# Design review: a minibinder against the CC/Se motif family (seleno)protein from Alkalihalobacterium

Target sequence: MMIGNTNLTFHFSEKALDWVKREGKVVTVGLFESATKCCVGSVQELQVHLKKPSNSGRFSMYQYDEIVIFVEKSLTFKNNEVQFQLSKIPFFKGITATGLKRF

Starting binder sequence: SFELRVTRLYLSKEFIVYRVRIRDGNREVLMRAAYIPKEEVIYFQRINEDDYLLTREMRRRLLMELARLIREALEELARQ

Computed backbone of the complex, before any changes:
């Protein structure tokens, strides 16, 4: 409540949790900082960083055990749930955040 | 002015992955971008640890180029 305005529930796979704990116990989920007008509709551009955001004013701060999670205020998630897992995307290393609500 | 290059690294119905290079003479930004058709989201990951931020024009051109390439990739998949 005092940390964030929107009640979000966070879920980590075991491997994602271990990764974040090793990398500094901070996760930031945000936008790429621009809107795009794309032929496939309104595509959201996500970034996940394992460090605090430079502009914290755009983010809500949450606590998950010993991990601090920053989520960009404009993002909405299905059922207010955010899932973190090790990336399965080819050529991507680290964690990914899923559950983003497509308006 | 700056140079923008986007090359496709991977194509499937689950993931379309690109390598992105932006160079403005002094600095180089290397990123990976992944479009996930099922979620309709582009996922970015910075490759180099430089704190150099993209200008608005760099971002605009990058996003426009990705939109074009993604549309072409989706059309390619639909023909398979």
């Amino acid at each position: 409540m005092m940390i964030g305005n929107t009640n979000l529930t966070f879920h980590f796979s075991e491997k994602a949790l271990d990764w974040v704990k090793r990398e500094g116990k901070v996760v930031t989920v945000g936008l790429f900082e621009s809107a795009t007008k794309c032929c496939v509709g309104s595509v959201q551009e996500l970034q996940v960083h394992l460090k605090k955001p430079s502009n914290s004013g755009r983010f809500s701060m949450y606590q998950y055990d010993e991990i601090v999670i920053f989520v960009e205020k404009s993002l909405t998630f299905k059922n207010n749930e955010v899932q973190f897992q090790l990336s399965k995307i080819p050529f991507f290393k680290g964690i990914t955040a899923t559950g983003l609500k497509r308006f | 002015s700056f140079e923008l290059r986007v090359t496709r690294l991977y194509l499937s119905k689950e993931f379309i992955v690109y390598r992105v290079r932006i160079r403005d003479g002094n600095r180089e930004v290397l990123m990976r971008a992944a479009y996930i058709p099922k979620e309709e989201v582009i996922y970015f990951q910075r490759i180099n640890e430089d704190d150099y931020l993209l200008t608005r024009e760099m971002r605009r051109r990058l996003l426009m180029e990705l939109a074009r390439l993604i549309r072409e990739a989706l059309e390619e998949l639909a023909r398979q």

All structures and binding effects described here were computed, and none was measured.

## 1. A34G/D51A/L63M

The binder mutant A34G/D51A/L63M ranked about the same as the starting design, which remained the current lead. In binder strand 3, A34 had rested against target I89 and F92, which glycine only grazed. Alanine at loop position 51 gave up a salt bridge to target K51. In the helix, M63 kept leucine's contacts with target F32 and E45 and also reached V40. Gains and losses may have cancelled, but the replacements were not tried separately.

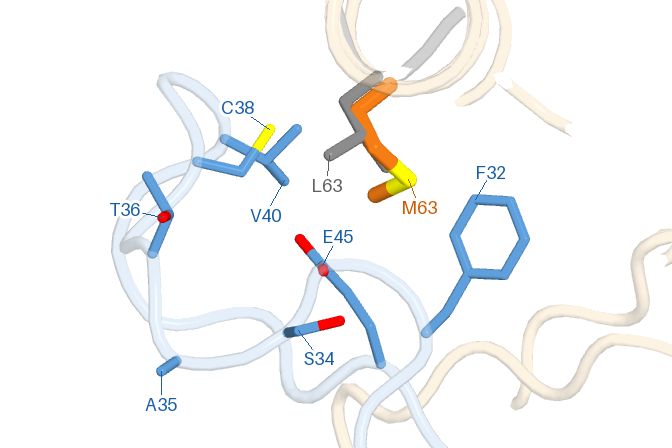
L63M beside target F32, V40 and E45, with the old side chain in gray, the new one in orange and target residues in blue. Here and below, any dashes link polar atoms that lie close in one sampled model; the text follows the consensus of the predictions, so the two can differ.

## 2. E40F

E40F, in binder strand 4, left predicted binding essentially unchanged and was not kept. The glutamate had lain at the fringe of target S42, V43, Q44 and R102. Phenylalanine leaned on R102, and its backbone formed a hydrogen bond with that of Q44. An aromatic ring is a reasonable partner for arginine, but here the added contacts brought no evident benefit.

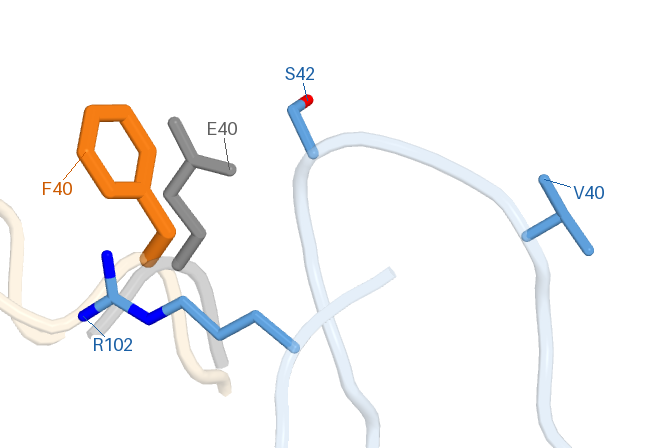
E40F with target V40, S42 and R102.

## 3. V17F/A34G/E40D

V17F/A34G/E40D was predicted to bind more weakly than the current lead. The mutant could not be placed reliably on the target, so its contacts were unknown. Previously, V17 in binder strand 2 had skirted the target's I89–F92 loop, A34 had pressed against it, and E40 had made only marginal contacts elsewhere. A bulky ring beside a flexible glycine might have disturbed this face of the sheet, although no single replacement could be blamed.

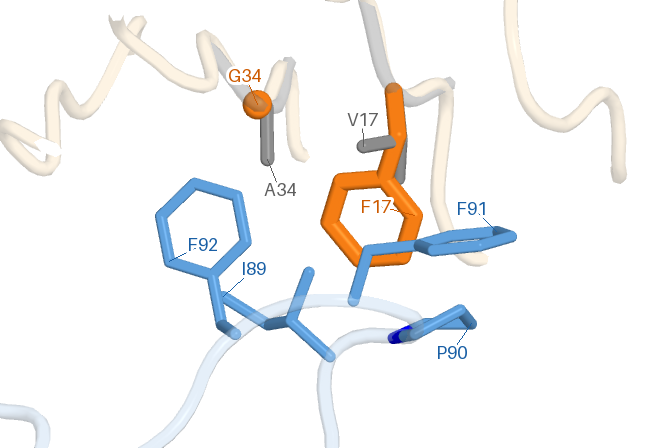
V17F and A34G, laid onto the earlier design's pose, with target I89, P90, F91 and F92.

## 4. L63Q

The helix replacement L63Q was predicted to strengthen binding, and this mutant became the current lead. Leucine had lain against target F32 and E45. Glutamine gave up F32, touched C38 and formed a hydrogen bond with E45. An amide can donate a hydrogen bond to a carboxylate, whereas leucine offers it only a nonpolar surface, which plausibly explained the gain.

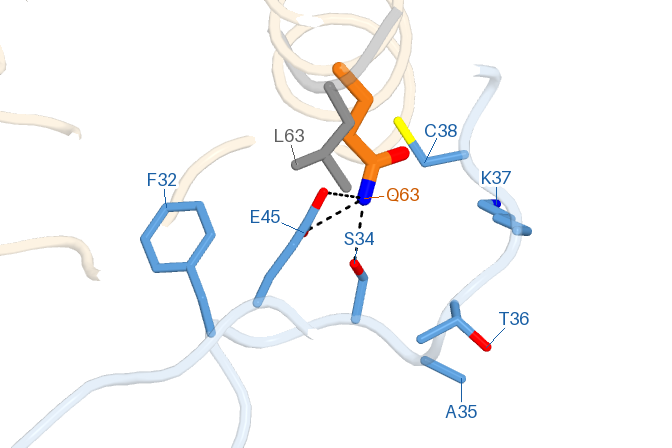
L63Q among target residues including F32, C38 and E45.

## 5. V17F/I42P/R46L

V17F/I42P/R46L ranked far worse than the current lead. No dependable binding geometry emerged. In the lead, binder V17 touched target F91 and F92, R46 brushed target E33, and I42 paired strand 4 with the target through backbone hydrogen bonds to Q44 and L46. Proline lacks the amide hydrogen that such pairing needs, making I42P a likely cause. However, V17F was present in both mutants that could not be placed and may have contributed.

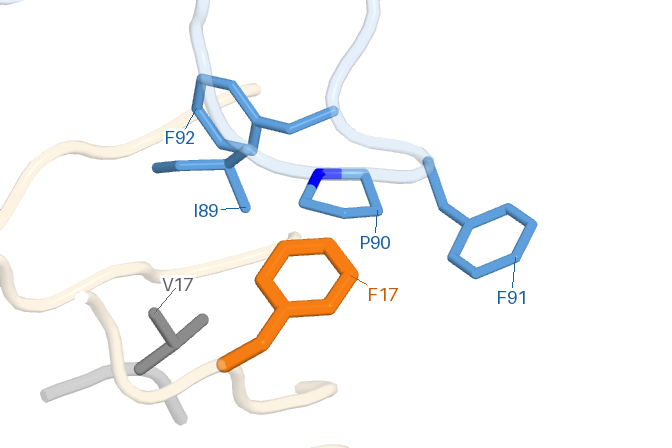
V17F with the target loop residues I89, P90, F91 and F92.

## 6. V17A/E39N/A67K

Binding was predicted to weaken greatly with V17A/E39N/A67K. Alanine at binder position 17 lost valine's contacts with target F91 and F92. In the helix, A67 had sat against target C39, whereas lysine merely skimmed V40. Binder residue 39 stayed at the margin of target T98 and R102. Lost nonpolar packing at 17, a long charged side chain at 67, or both could have accounted for the drop.

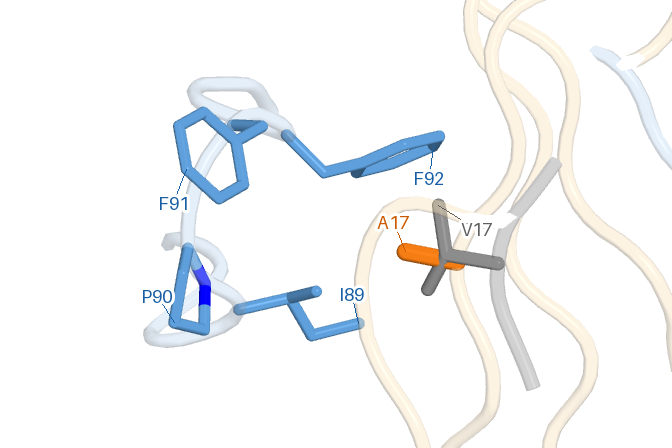
V17A beside target I89, P90, F91 and F92.

## 7. L9A

The strand 1 mutant L9A was predicted to bind more weakly. Alanine still touched target F91, as leucine had, but binder V17 lost its contact with that ring. The larger leucine probably helped form a continuous hydrophobic surface for F91 that a methyl group could not maintain.

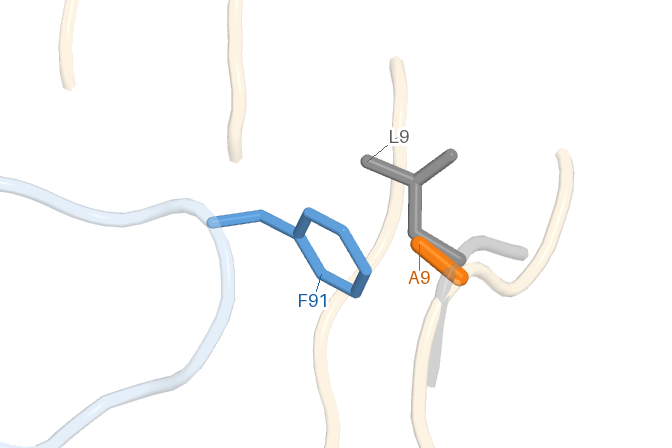
L9A next to target F91.

## 8. L53Q

L53Q made no appreciable difference to the ranking, and the current lead stood. Both leucine and glutamine at this binder loop position only grazed target E33. Elsewhere, binder E40 gained a backbone hydrogen bond to target R102, but the new amide itself found no steady partner on the target.

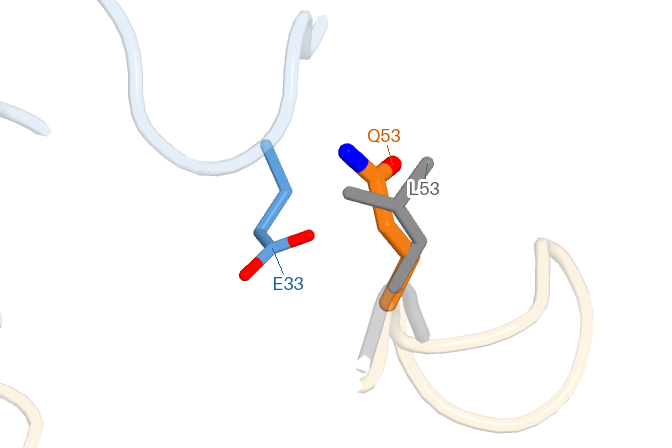
L53Q near target E33.

## 9. L53I

With L53I, predicted binding stayed level with the current lead, and the replacement was dropped. Isoleucine, like leucine, scarcely reached target E33. Since a polar and a branched nonpolar replacement were both tolerated, binder position 53 appeared to contribute little to the interface.

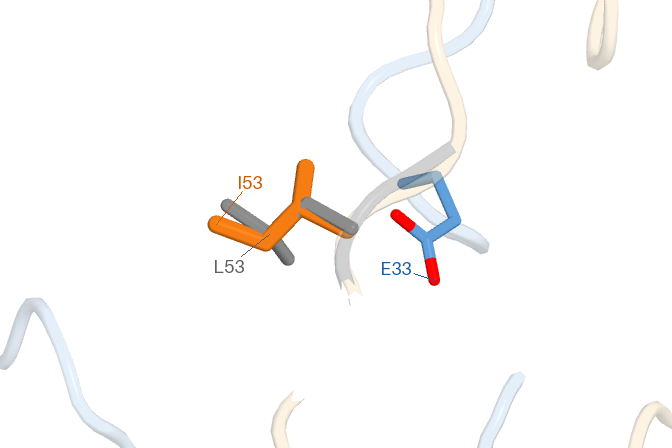
L53I near target E33.

## 10. R32N/E40F/L54I

R32N/E40F/L54I was predicted to bind more tightly and became the current lead, with L63Q retained. In binder strand 3, N32 preserved arginine's hydrogen bond to the backbone of target F91 and its contact with F92, though it no longer packed against F91. F40 again met target R102 and paired with the Q44 backbone. Loop residue I54 kept leucine's contact with target F32 and added E33, while binder R59 settled against target F32 and A35.

E40F alone had been neutral in the starting design, which suggested that the gain came from the other replacements or from the combination.

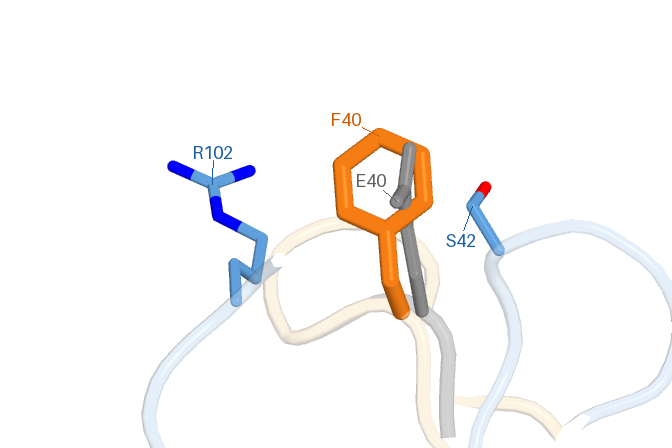
E40F with target S42 and R102.

## 11. Y43N

Y43N, in binder strand 4, ranked worse than the current lead. Tyrosine had spanned target L46, I89 and T96 and formed a hydrogen bond with the backbone of A97. Asparagine lost all of these contacts and touched F92 instead. The site seemed to suit a large ring with a polar tip, which could cover nonpolar side chains and still reach the backbone beyond them.

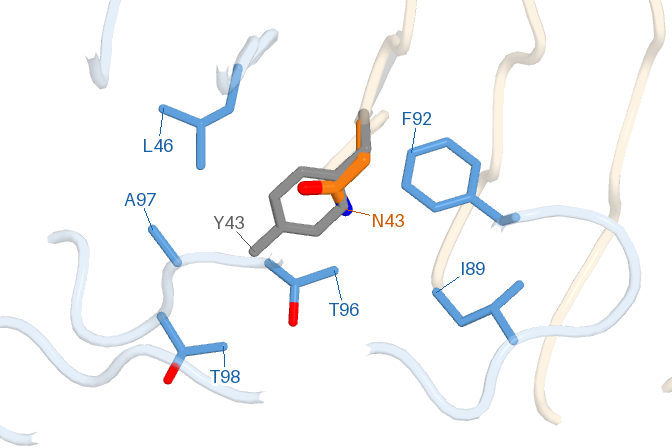
Y43N among target L46, I89, F92, T96, A97 and T98.

## 12. N48E

N48E was predicted to strengthen binding and was carried into the current lead. Neither asparagine nor glutamate at this binder loop position made a lasting contact with the target. The neighbouring binder residue E49, however, gained a hydrogen bond to target H49 and a salt bridge with K51. The benefit was therefore probably indirect, through a shift in the loop or added negative charge near the lysine.

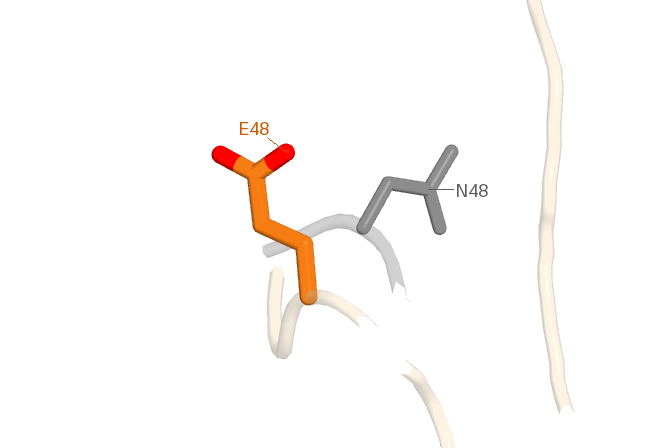
N48E, with no target residue close enough to be drawn.

## 13. I54L

Restoring the original leucine with I54L was predicted to weaken binding, so I54 stayed. Leucine still touched target F32 and E33 and even added a backbone hydrogen bond to E33, so its own contacts did not explain the result. Elsewhere, binder E49 lost its hydrogen bond to target H49, and R59 exchanged contact with target A35 for E33. The β-branched isoleucine may have held the loop in a more favorable shape, consistent with its having helped mutant 10.

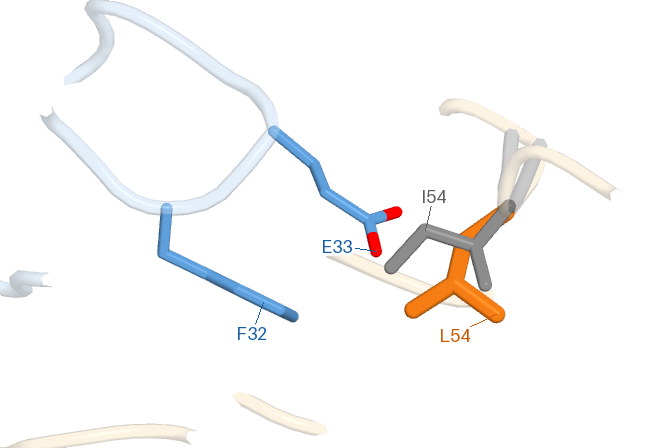
I54L beside target F32 and E33.

## 14. Q63K

The Q63K mutant was predicted to bind more weakly than the current lead. Lysine remained against target E45 but lost glutamine's hydrogen bond and formed no salt bridge in its place. Binder I42 also lost contact with E45. Opposite charge alone was apparently insufficient, and glutamine's length and hydrogen-bonding geometry seemed the better fit.

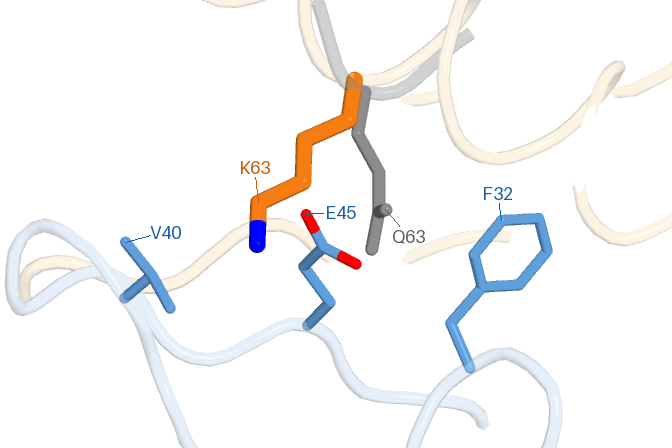
Q63K with target F32, V40 and E45.

## 15. Q45N

Shortening a strand 4 side chain with Q45N gave a mutant that ranked worse. Like glutamine, asparagine touched target F92 and formed a hydrogen bond with the K93 backbone. The differences lay nearby: binder I36 and Y43 lost target I89, and V17 lost P90, although other contacts appeared. Keeping the hydrogen bond with a shorter side chain may have pulled the target loop into a poorer fit.

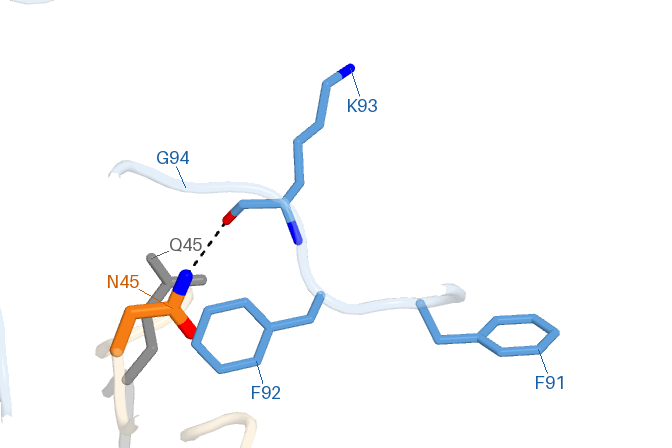
Q45N with target F91, F92, K93 and G94.

## 16. Y35F

Y35F, in binder strand 3, ranked on a par with the current lead and was not adopted. Removing the hydroxyl loosened this residue's contact with target V43. Meanwhile, binder F40 gained contacts with target S42 and V43 but lost its backbone hydrogen bond to Q44. The hydroxyl appeared dispensable, perhaps because the nearby ring compensated.

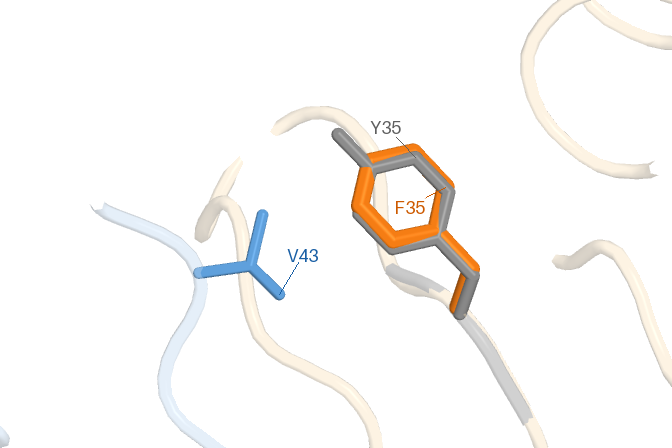
Y35F next to target V43.

## 17. R59Y

The helix mutant R59Y was predicted to bind far more weakly. Arginine had lain along target F32 and A35. Tyrosine kept F32, reached T36 and E45, and formed a hydrogen bond with E45, while binder E49 lost its bond to target H49. These contacts did not readily explain so large a drop. Possibly the positive charge mattered near target E33 and E45, or the rigid ring fitted less well than a flexible chain.

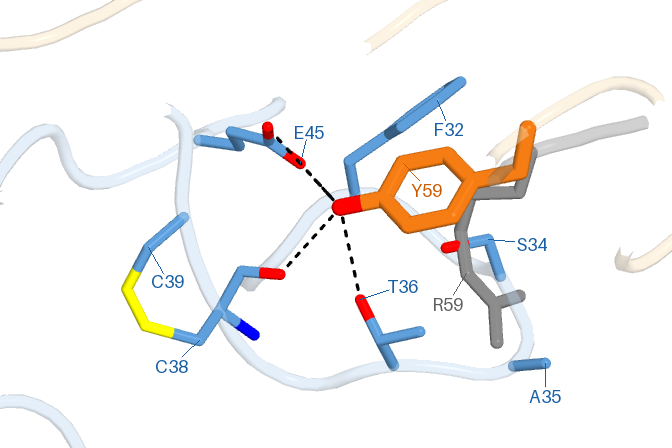
R59Y among target residues including F32, A35, T36 and E45.

## 18. E49S

E49S was predicted to weaken binding, leaving the current lead in place. Glutamate in this binder loop had formed a hydrogen bond with target H49 and a salt bridge with K51. The short, uncharged serine held neither partner. This supported the inference that N48E had helped by bringing E49 into play.

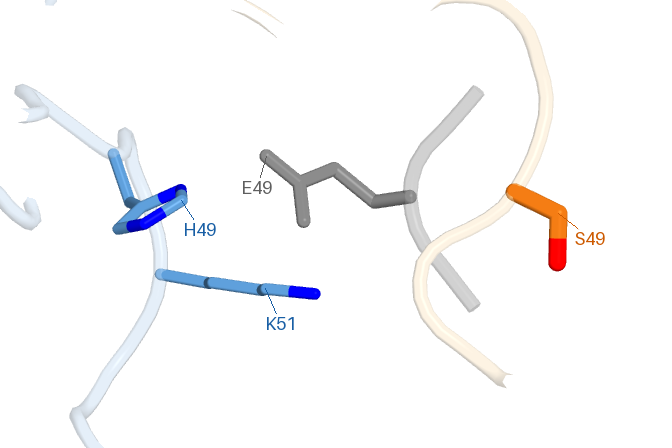
E49S with target H49 and K51.

## The final design and what the predictions favor

The best design was mutant 12, which carried R32N/E40F/N48E/L54I/L63Q. It ranked far better than the starting design, and its interface was predicted with confidence.

Final binder sequence: SFELRVTRLYLSKEFIVYRVRIRDGNREVLMNAAYIPKEFVIYFQRIEEDDYLITREMRRRLQMELARLIREALEELARQ

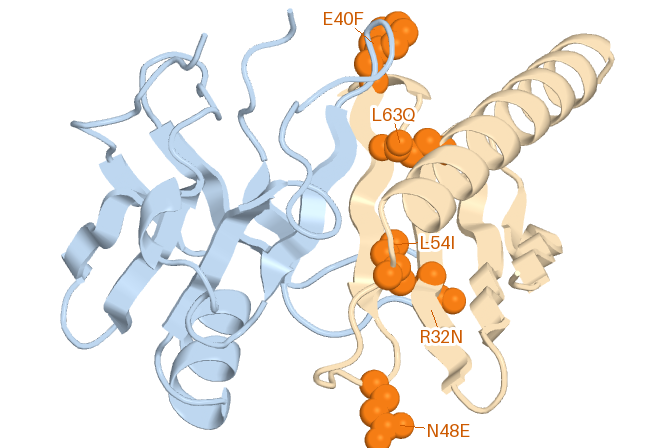
The final complex, with the target in pale blue, the binder in pale orange and the side chains that differ from the start as orange spheres.

The predictions favored a binder whose strand 4 paired with the target strand at Q44–L46, using the backbones of binder F40, I42 and F44. Side chains with reach suited this strand: tyrosine at 43 covered target L46 and I89 while bonding to the A97 backbone, and glutamine at 45 outranked the shorter asparagine.

The target's I89–F92 loop was best served by a largely hydrophobic surface, supplied by binder L9, Y10, F15, V17, A34 and I36, with N32 bonding to its backbone. Target F32 was surrounded by binder M31, F44, I54, R59 and L62, with isoleucine preferred to leucine at 54. The favored polar partners were glutamine at binder position 63 for target E45, and glutamate at 49 for target H49 and K51, apparently assisted by a second glutamate at 48. Binder positions 53 and 35 tolerated the replacements tried.

The predictions argued against shortening binder residues 9, 43, 45 or 49, and against lysine at 63 or, especially, tyrosine at 59. Proline in the pairing strand, a change of size at 17 and lysine at 67 also looked unfavorable, although each was seen only alongside other replacements.